The starting design is a 65-residue minibinder that lays a four-stranded sheet against 7,8-dihydroneopterin aldolase from Gemella.

Target sequence: METKLFIDGLEVFSNHGLFAEEKKLGQKFIFDIECLVDYSRAIVSDEMVDSVSYADIADVIYKTSIENTFNLLERLAGEVVKNIFNTFPEVKEIKLAINKPAAPIKYHFKECGVKLLITRKEYESL

Starting design: MPEIAKRAIEVAKKIIRKLKGETDDFYIKVDAWPPDNRYVVIVRYDGVAVNVRNLDGELYALVVQ

A model of the two together, with the target as the first chain:
Amino acid sequence: METKLFIDGLEVFSNHGLFAEEKKLGQKFIFDIECLVDYSRAIVSDEMVDSVSYADIADVIYKTSIENTFNLLERLAGEVVKNIFNTFPEVKEIKLAINKPAAPIKYHFKECGVKLLITRKEYESL
Amino acid sequence: MPEIAKRAIEVAKKIIRKLKGETDDFYIKVDAWPPDNRYVVIVRYDGVAVNVRNLDGELYALVVQ
């Protein structure tokens, strides 16, 4: 049995970007995260100790985003991965997307951003 | 639509018309953060995007070509 926790569409207003206007004024970023966590025992026990709180995962993402100003979404994604793996030892793999709906590019787009999929083992080898 | 976002759209249209000539042919997107009354208005035409952000009632334009 494979078990995962997820948050789709977590909105955080932050100041990441290359442009001075982005750093000064900010914009909304949207996080989608999927964490591989073995909560198979929690299916029966109904005990929080047998799982990981998605509210606590959201808090780590929020804090990471508001406490930093990065040039690149790739760098923000790396810091989120770092903070999630370091905070929640139960997390074995992270699938993360960061969307930048107001990105200052000259083309029409629906969504743009970064996506990654990384295991704890891969993260520890960086 | 909030009045500040409407003003931002008009500012962006004026900037594009100055760069590209008269047009009514705009792509317009409004990205809203209601908790702080913050908006990013994005107006695009013919390879130019103008992003207008508000802070404390003031408008700030970023032009991307």
């Amino acid at each position: 049995m494979e078990t995962k926790l997820f948050i789709d569409g977590l909105e955080v207003f932050s100041n990441h970007g290359l442009f001075a206007e982005e750093k000064k004024l900010g914009q909304k970023f949207i996080f989608d995260i999927e964490c591989l966590v073995d909560y198979s025992r929690a299916i029966v026990s109904d005990e929080m100790v047998d799982s990981v709180s998605y509210a606590d995962i959201a808090d780590v993402i929020y804090k990471t985003s508001i406490e930093n100003t990065f040039n690149l979404l790739e760098r923000l994604a790396g810091e989120v991965v770092k903070n999630i793996f370091n905070t929640f030892p139960e997390v074995k793999e992270i699938k993360l997307a960061i969307n930048k709906p107001a990105a200052p590019i000259k083309y029409h787009f629906k969504e743009c951003g970064v996506k990654l999929l990384i295991t704890r083992k891969e993260y520890e080898s960086l | 639509m909030p009045e500040i976002a409407k003003r931002a759209i008009e500012v962006a249209k004026k900037i594009i018309r100055k760069l590209k000539g008269e047009t009514d042919d705009f792509y317009i997107k409004v990205d809203a953060w209601p908790p702080d009354n913050r908006y990013v208005v994005i107006v695009r035409y013919d390879g130019v995007a103008v992003n207008v952000r508000n802070l404390d009632g003031e408008l700030y334009a970023l032009v991307v070509q």

Binder strands 1 and 2 meet the target around F13 and K28, while strands 3 and 4 cover the target's helical L25. All four strands touch the target loop that runs from P101 to K110. Every structure and every change in binding described here is a computational prediction, unconfirmed by measurement.

Each design is compared with the parent sequence, meaning the best one so far. Substitutions carry forward only when the design improves on it.

## Design 1: W33I and L62R

The predicted effect of W33I with L62R is much weaker binding. In the parent sequence, binder W33 rests on target E11, F13 and K28, and binder L62 on target F19, E21 and P104. The variant cannot be placed with confidence. Either shrinking the aromatic side chain or putting a charge on a largely nonpolar patch could be responsible.

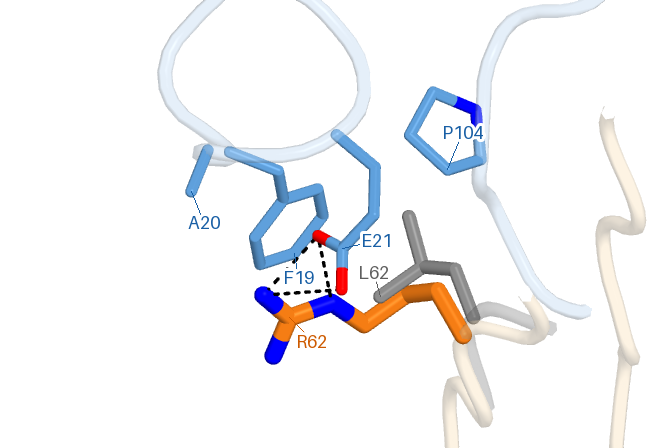
L62R, with the old side chain gray, the new one orange, and target F19, A20, E21 and P104 blue. Here and below, any dashes link polar atoms that lie close in one sampled model; the discussion ignores those that don't recur across predictions.

## Design 2: R38E

Here is what R38E does to this binder: it sharply lowers predicted affinity. Binder R38, on strand 2, lies against target F13 and hydrogen-bonds to the backbone of target L25. Glutamate is shorter and cannot donate that bond, though the variant has no reliable pose to inspect.

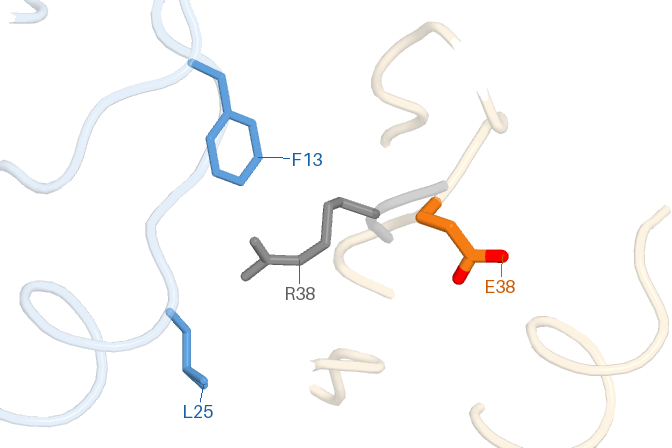
R38E beside target F13 and L25.

## Design 3: R38F

For R38F, the computed call is far worse. A ring might seem a good partner for target F13, but phenylalanine cannot hydrogen-bond to target L25, and no convincing complex emerges. Hydrophobic bulk appears insufficient here.

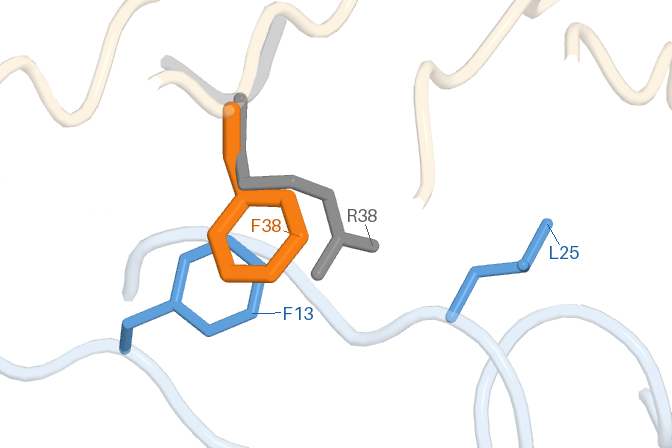
R38F beside target F13 and L25.

## Design 4: R38Y and A49W

With R38Y and A49W, the binder's predicted hold loosens greatly. Besides losing the arginine, it gains a large ring on strand 3, where its small A49 meets target K106. Crowding is plausible, but the new contacts are uncertain and the two effects cannot be separated.

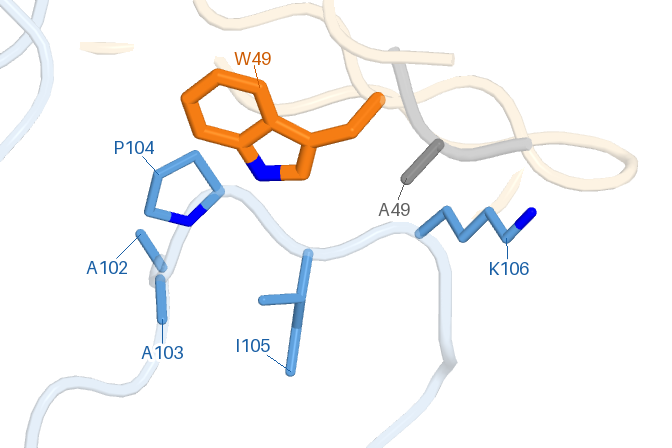
A49W beside the target loop from A102 to K106.

## Design 5: D31V

Following D31V, the modelled complex shows improved binding. Binder D31, on strand 1, forms a salt bridge with target K28 and touches target P101 and A102. Valine gives up the bridge but sits against all three. Elsewhere, binder K29 gains a hydrogen bond to the backbone of target K110, and binder N51 loses contact with target P104.

Valine favors strands and probably suits these nonpolar neighbors, including the lysine's hydrocarbon stem, better than a charge that must shed water. This design becomes the parent sequence.

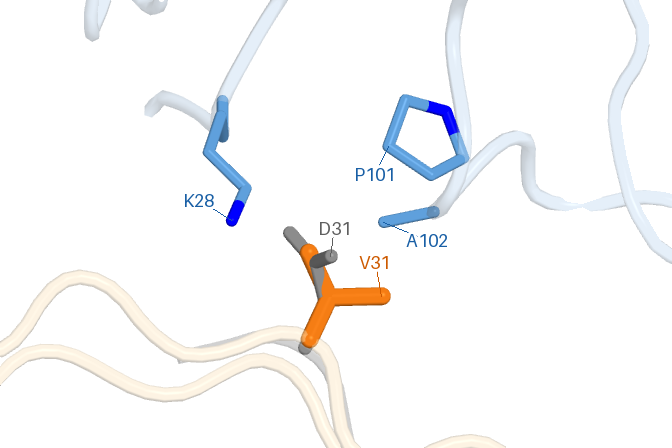
D31V among target K28, P101 and A102.

## Design 6: Y27D and V64L

If we introduce Y27D and V64L, we expect roughly steady binding. On binder strand 1, D27 keeps the tyrosine's contact with target H108 and adds a hydrogen bond to it. On strand 4, L64 extends the valine's reach from target P104 and I105 to F19 and K106. Binder R53 also picks up target Q27 and the A102 backbone. These added contacts bring no clear benefit, so neither substitution is kept.

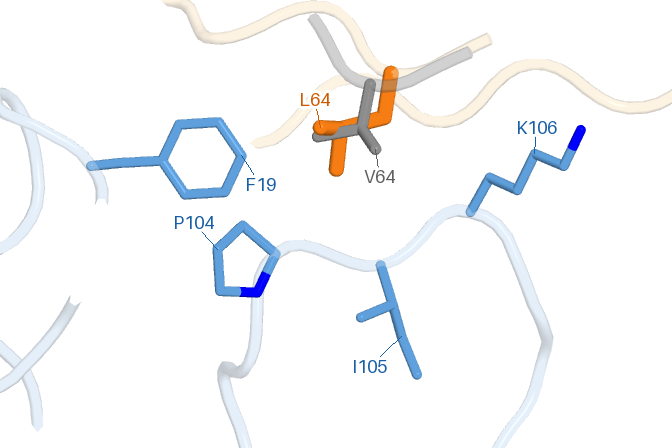
V64L among target F19, P104, I105 and K106.

## Design 7: A49S and L62K

A49S with L62K is predicted to make binding far weaker. Both put polar groups at packing positions, binder 49 against target K106 and binder 62 against target F19, E21 and P104. No dependable pose results. Charge at 62 is again a suspect, but again it is not tested alone.

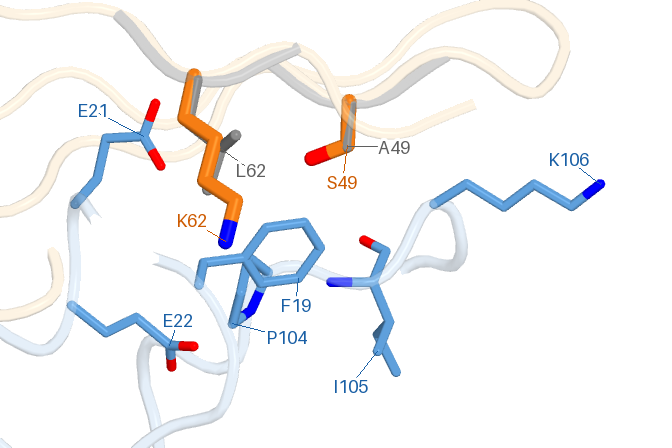
L62K and A49S, laid onto the earlier design's pose, near target F19, E21, P104 and K106.

## Design 8: V40I and R53Y

Together, V40I and R53Y raise predicted affinity. On binder strand 2, V40 touches only target A102 in the parent sequence, while the longer isoleucine also reaches Q27. On strand 3, Y53 stays against target L25 but gives up the arginine's hydrogen bond to the target G26 backbone. Binder N51 regains target P104. Better nonpolar packing may explain the gain, though neither substitution can claim it alone. Both carry forward.

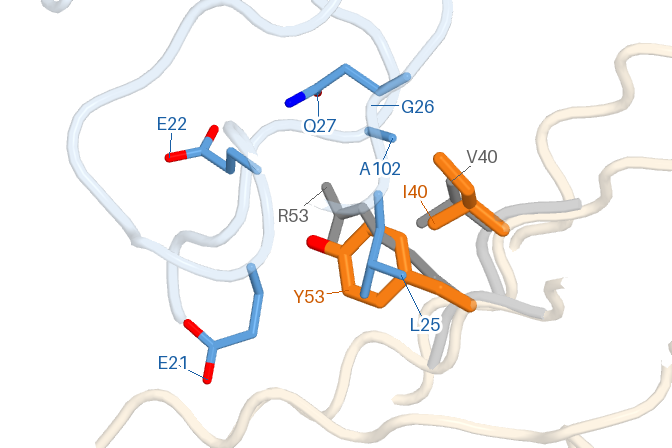
R53Y and V40I near target L25, G26, Q27 and A102.

## Design 9: R44A and A49G

For R44A with A49G, the prediction is far worse. Binder R44, on strand 2, hydrogen-bonds to the backbone of target I105 and Y107 and lies along Y107, H108 and F109. Alanine has neither the donors nor the reach, and glycine at 49 removes the methyl group facing target K106. The variant finds no trustworthy placement, plausibly because its grip on this loop is lost.

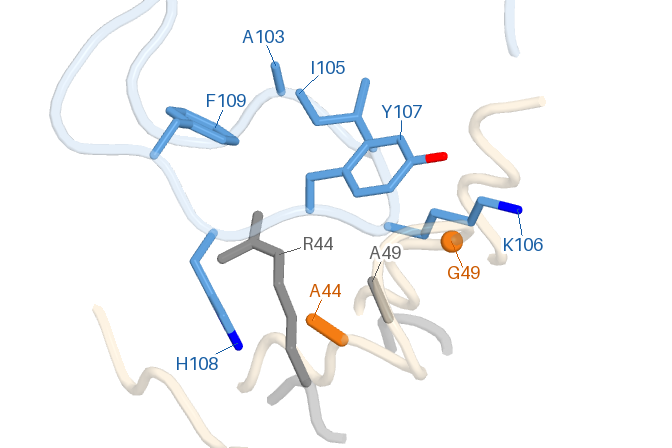
R44A and A49G, laid onto the earlier design's pose, near target A103 and I105 through F109.

## Design 10: I42T and E58K

With I42T and E58K, the modelled hold on the target tightens. Binder I42, on strand 2, touches target A102, whereas threonine makes no lasting contact. Neither does binder position 58, on strand 4, before or after. The contacts do not explain this gain, but both substitutions join the parent sequence.

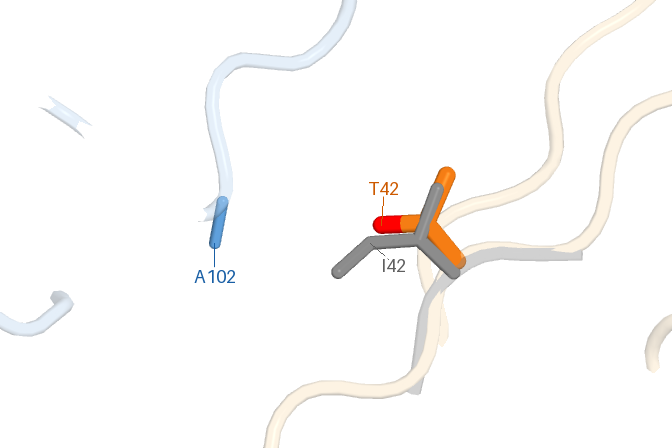
I42T beside target A102.

## Design 11: Y53F and L62F

Following Y53F and L62F, the complex shows impaired predicted binding. Binder F53 still meets target L25, and binder F62 still meets target F19, E21 and P104. With the partners unchanged, the cause is unclear, and could be the missing hydroxyl or the bulkier shape at 62.

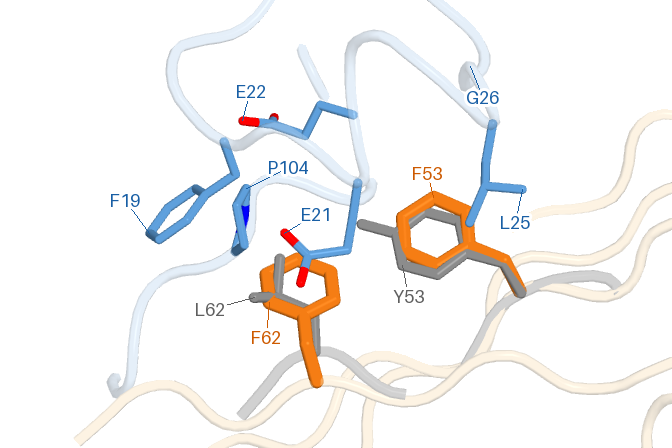
L62F and Y53F near target F19, E21, L25 and P104.

## Design 12: G47Y

If we introduce G47Y, computed binding stays about level. The glycine, in a binder loop, only grazes target K106, while tyrosine settles against target Y107. That contact may simply offset the loss of a flexible loop residue. The parent sequence keeps its glycine.

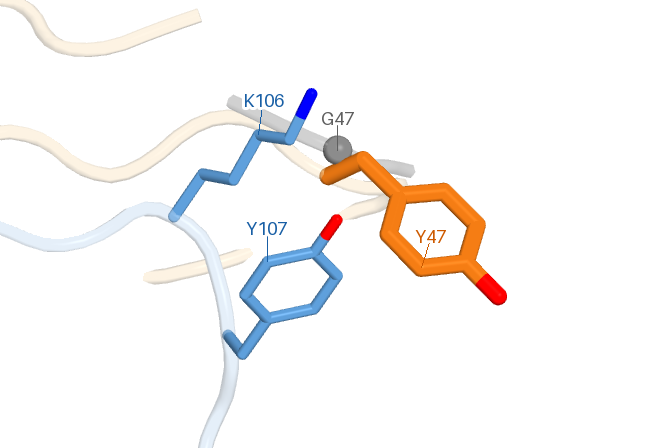
G47Y beside target K106 and Y107.

## Design 13: R38H and I40H

The expected effect of R38H with I40H is much weaker binding. Binder H38 keeps target F13 but loses the bond to the L25 backbone, and binder H40 keeps target A102 but loses Q27. Either loss may matter. New contacts from binder K29 to target K110 and from binder Y53 to target E21 apparently do not compensate.

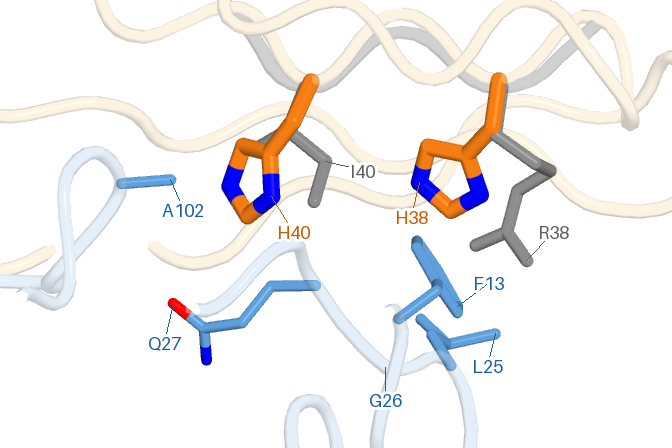
I40H and R38H near target F13, L25, Q27 and A102.

## Design 14: L55M and L62V

L55M and L62V together lower predicted affinity steeply. Methionine on binder strand 3 preserves the contact with target L25, while the shorter V62 retains target F19 and E21 but no longer reaches P104. That gap is a plausible cause, although methionine may contribute. Binder K29 and V64 gain contacts with target K110 and K106, respectively, without rescuing the design.

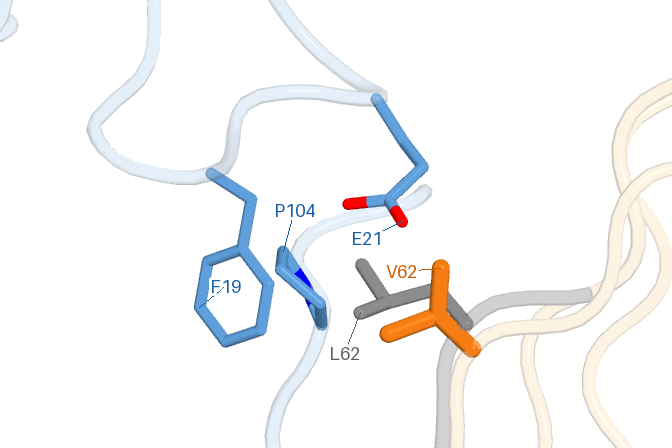
L62V among target F19, E21 and P104.

## Design 15: R38Y

For R38Y alone, the computed call is far worse. Tyrosine reproduces both of the arginine's interactions, touching target F13 and bonding to the L25 backbone, so the contacts do not account for the drop. Arginine's positive charge or flexible reach may matter, since no replacement tried here supplies both.

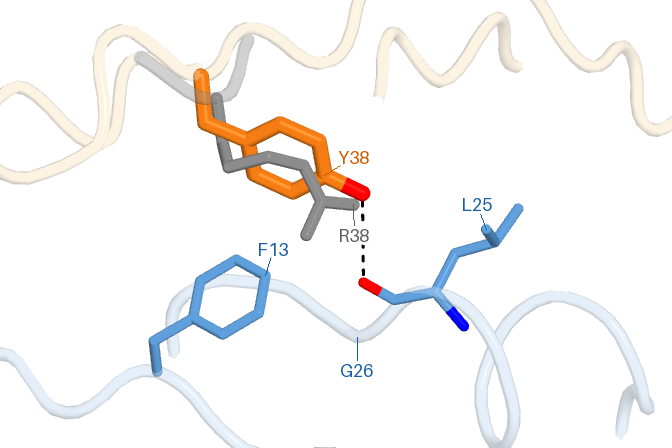
R38Y beside target F13, L25 and G26.

## Design 16: K29F and R38E

With K29F and R38E, the predicted hold loosens drastically, leaving no well-defined pose. Binder K29, on strand 1, lies against target P101 and donates a hydrogen bond to its backbone, which a phenyl ring cannot do. Because R38E alone is already so damaging in an earlier parent sequence, we learn little about K29F.

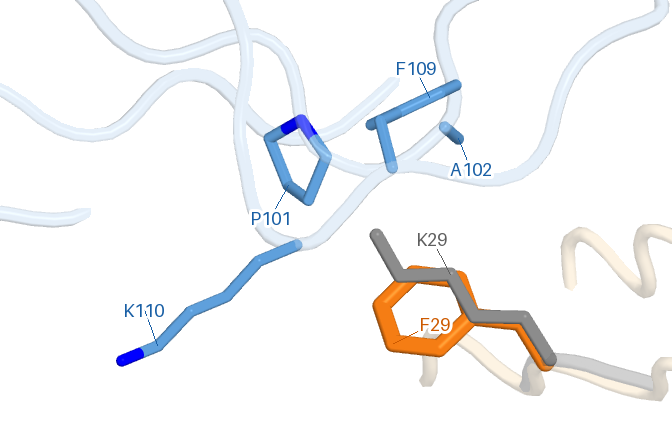
K29F near target P101, A102, F109 and K110.

## What this target wants

The best design overall is design 10, which carries D31V, V40I, I42T, R53Y and E58K. It is predicted to bind far better than the starting design, and its interface is modelled with confidence.

Final sequence: MPEIAKRAIEVAKKIIRKLKGETDDFYIKVVAWPPDNRYIVTVRYDGVAVNVYNLDGKLYALVVQ

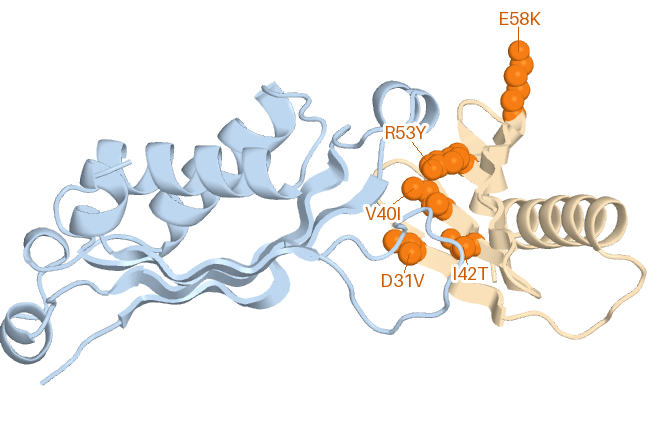
The whole final complex, with the target pale blue, the binder pale orange, and side chains that differ from the start as orange spheres.

The predictions favor a sheet whose polar side chains reach the target's backbone. Binder R38, bridging target F13 and L25, has the strongest support. Binder R44 bonds to target A103, I105 and Y107 in the final model and also looks important, though it is only replaced as part of a pair. Binder K29 and N51 add bonds to target P101 and A102.

Around these, the predictions favor closely fitted nonpolar packing. Valine is preferred to aspartate at binder position 31, and I40 with Y53 suits target Q27, A102 and L25. Binder W33 covers target F13 and K28, while binder L55 and Y60 also gather on target L25. Leucine appears the best fit at binder position 62, since every paired change making it charged, larger or smaller fares worse.

The changes to avoid, on these predictions, are replacing R38, disturbing L62, and trimming R44 and A49 together. Extra contacts, such as those gained at binder positions 27, 47 and 64, do not by themselves promise tighter predicted binding.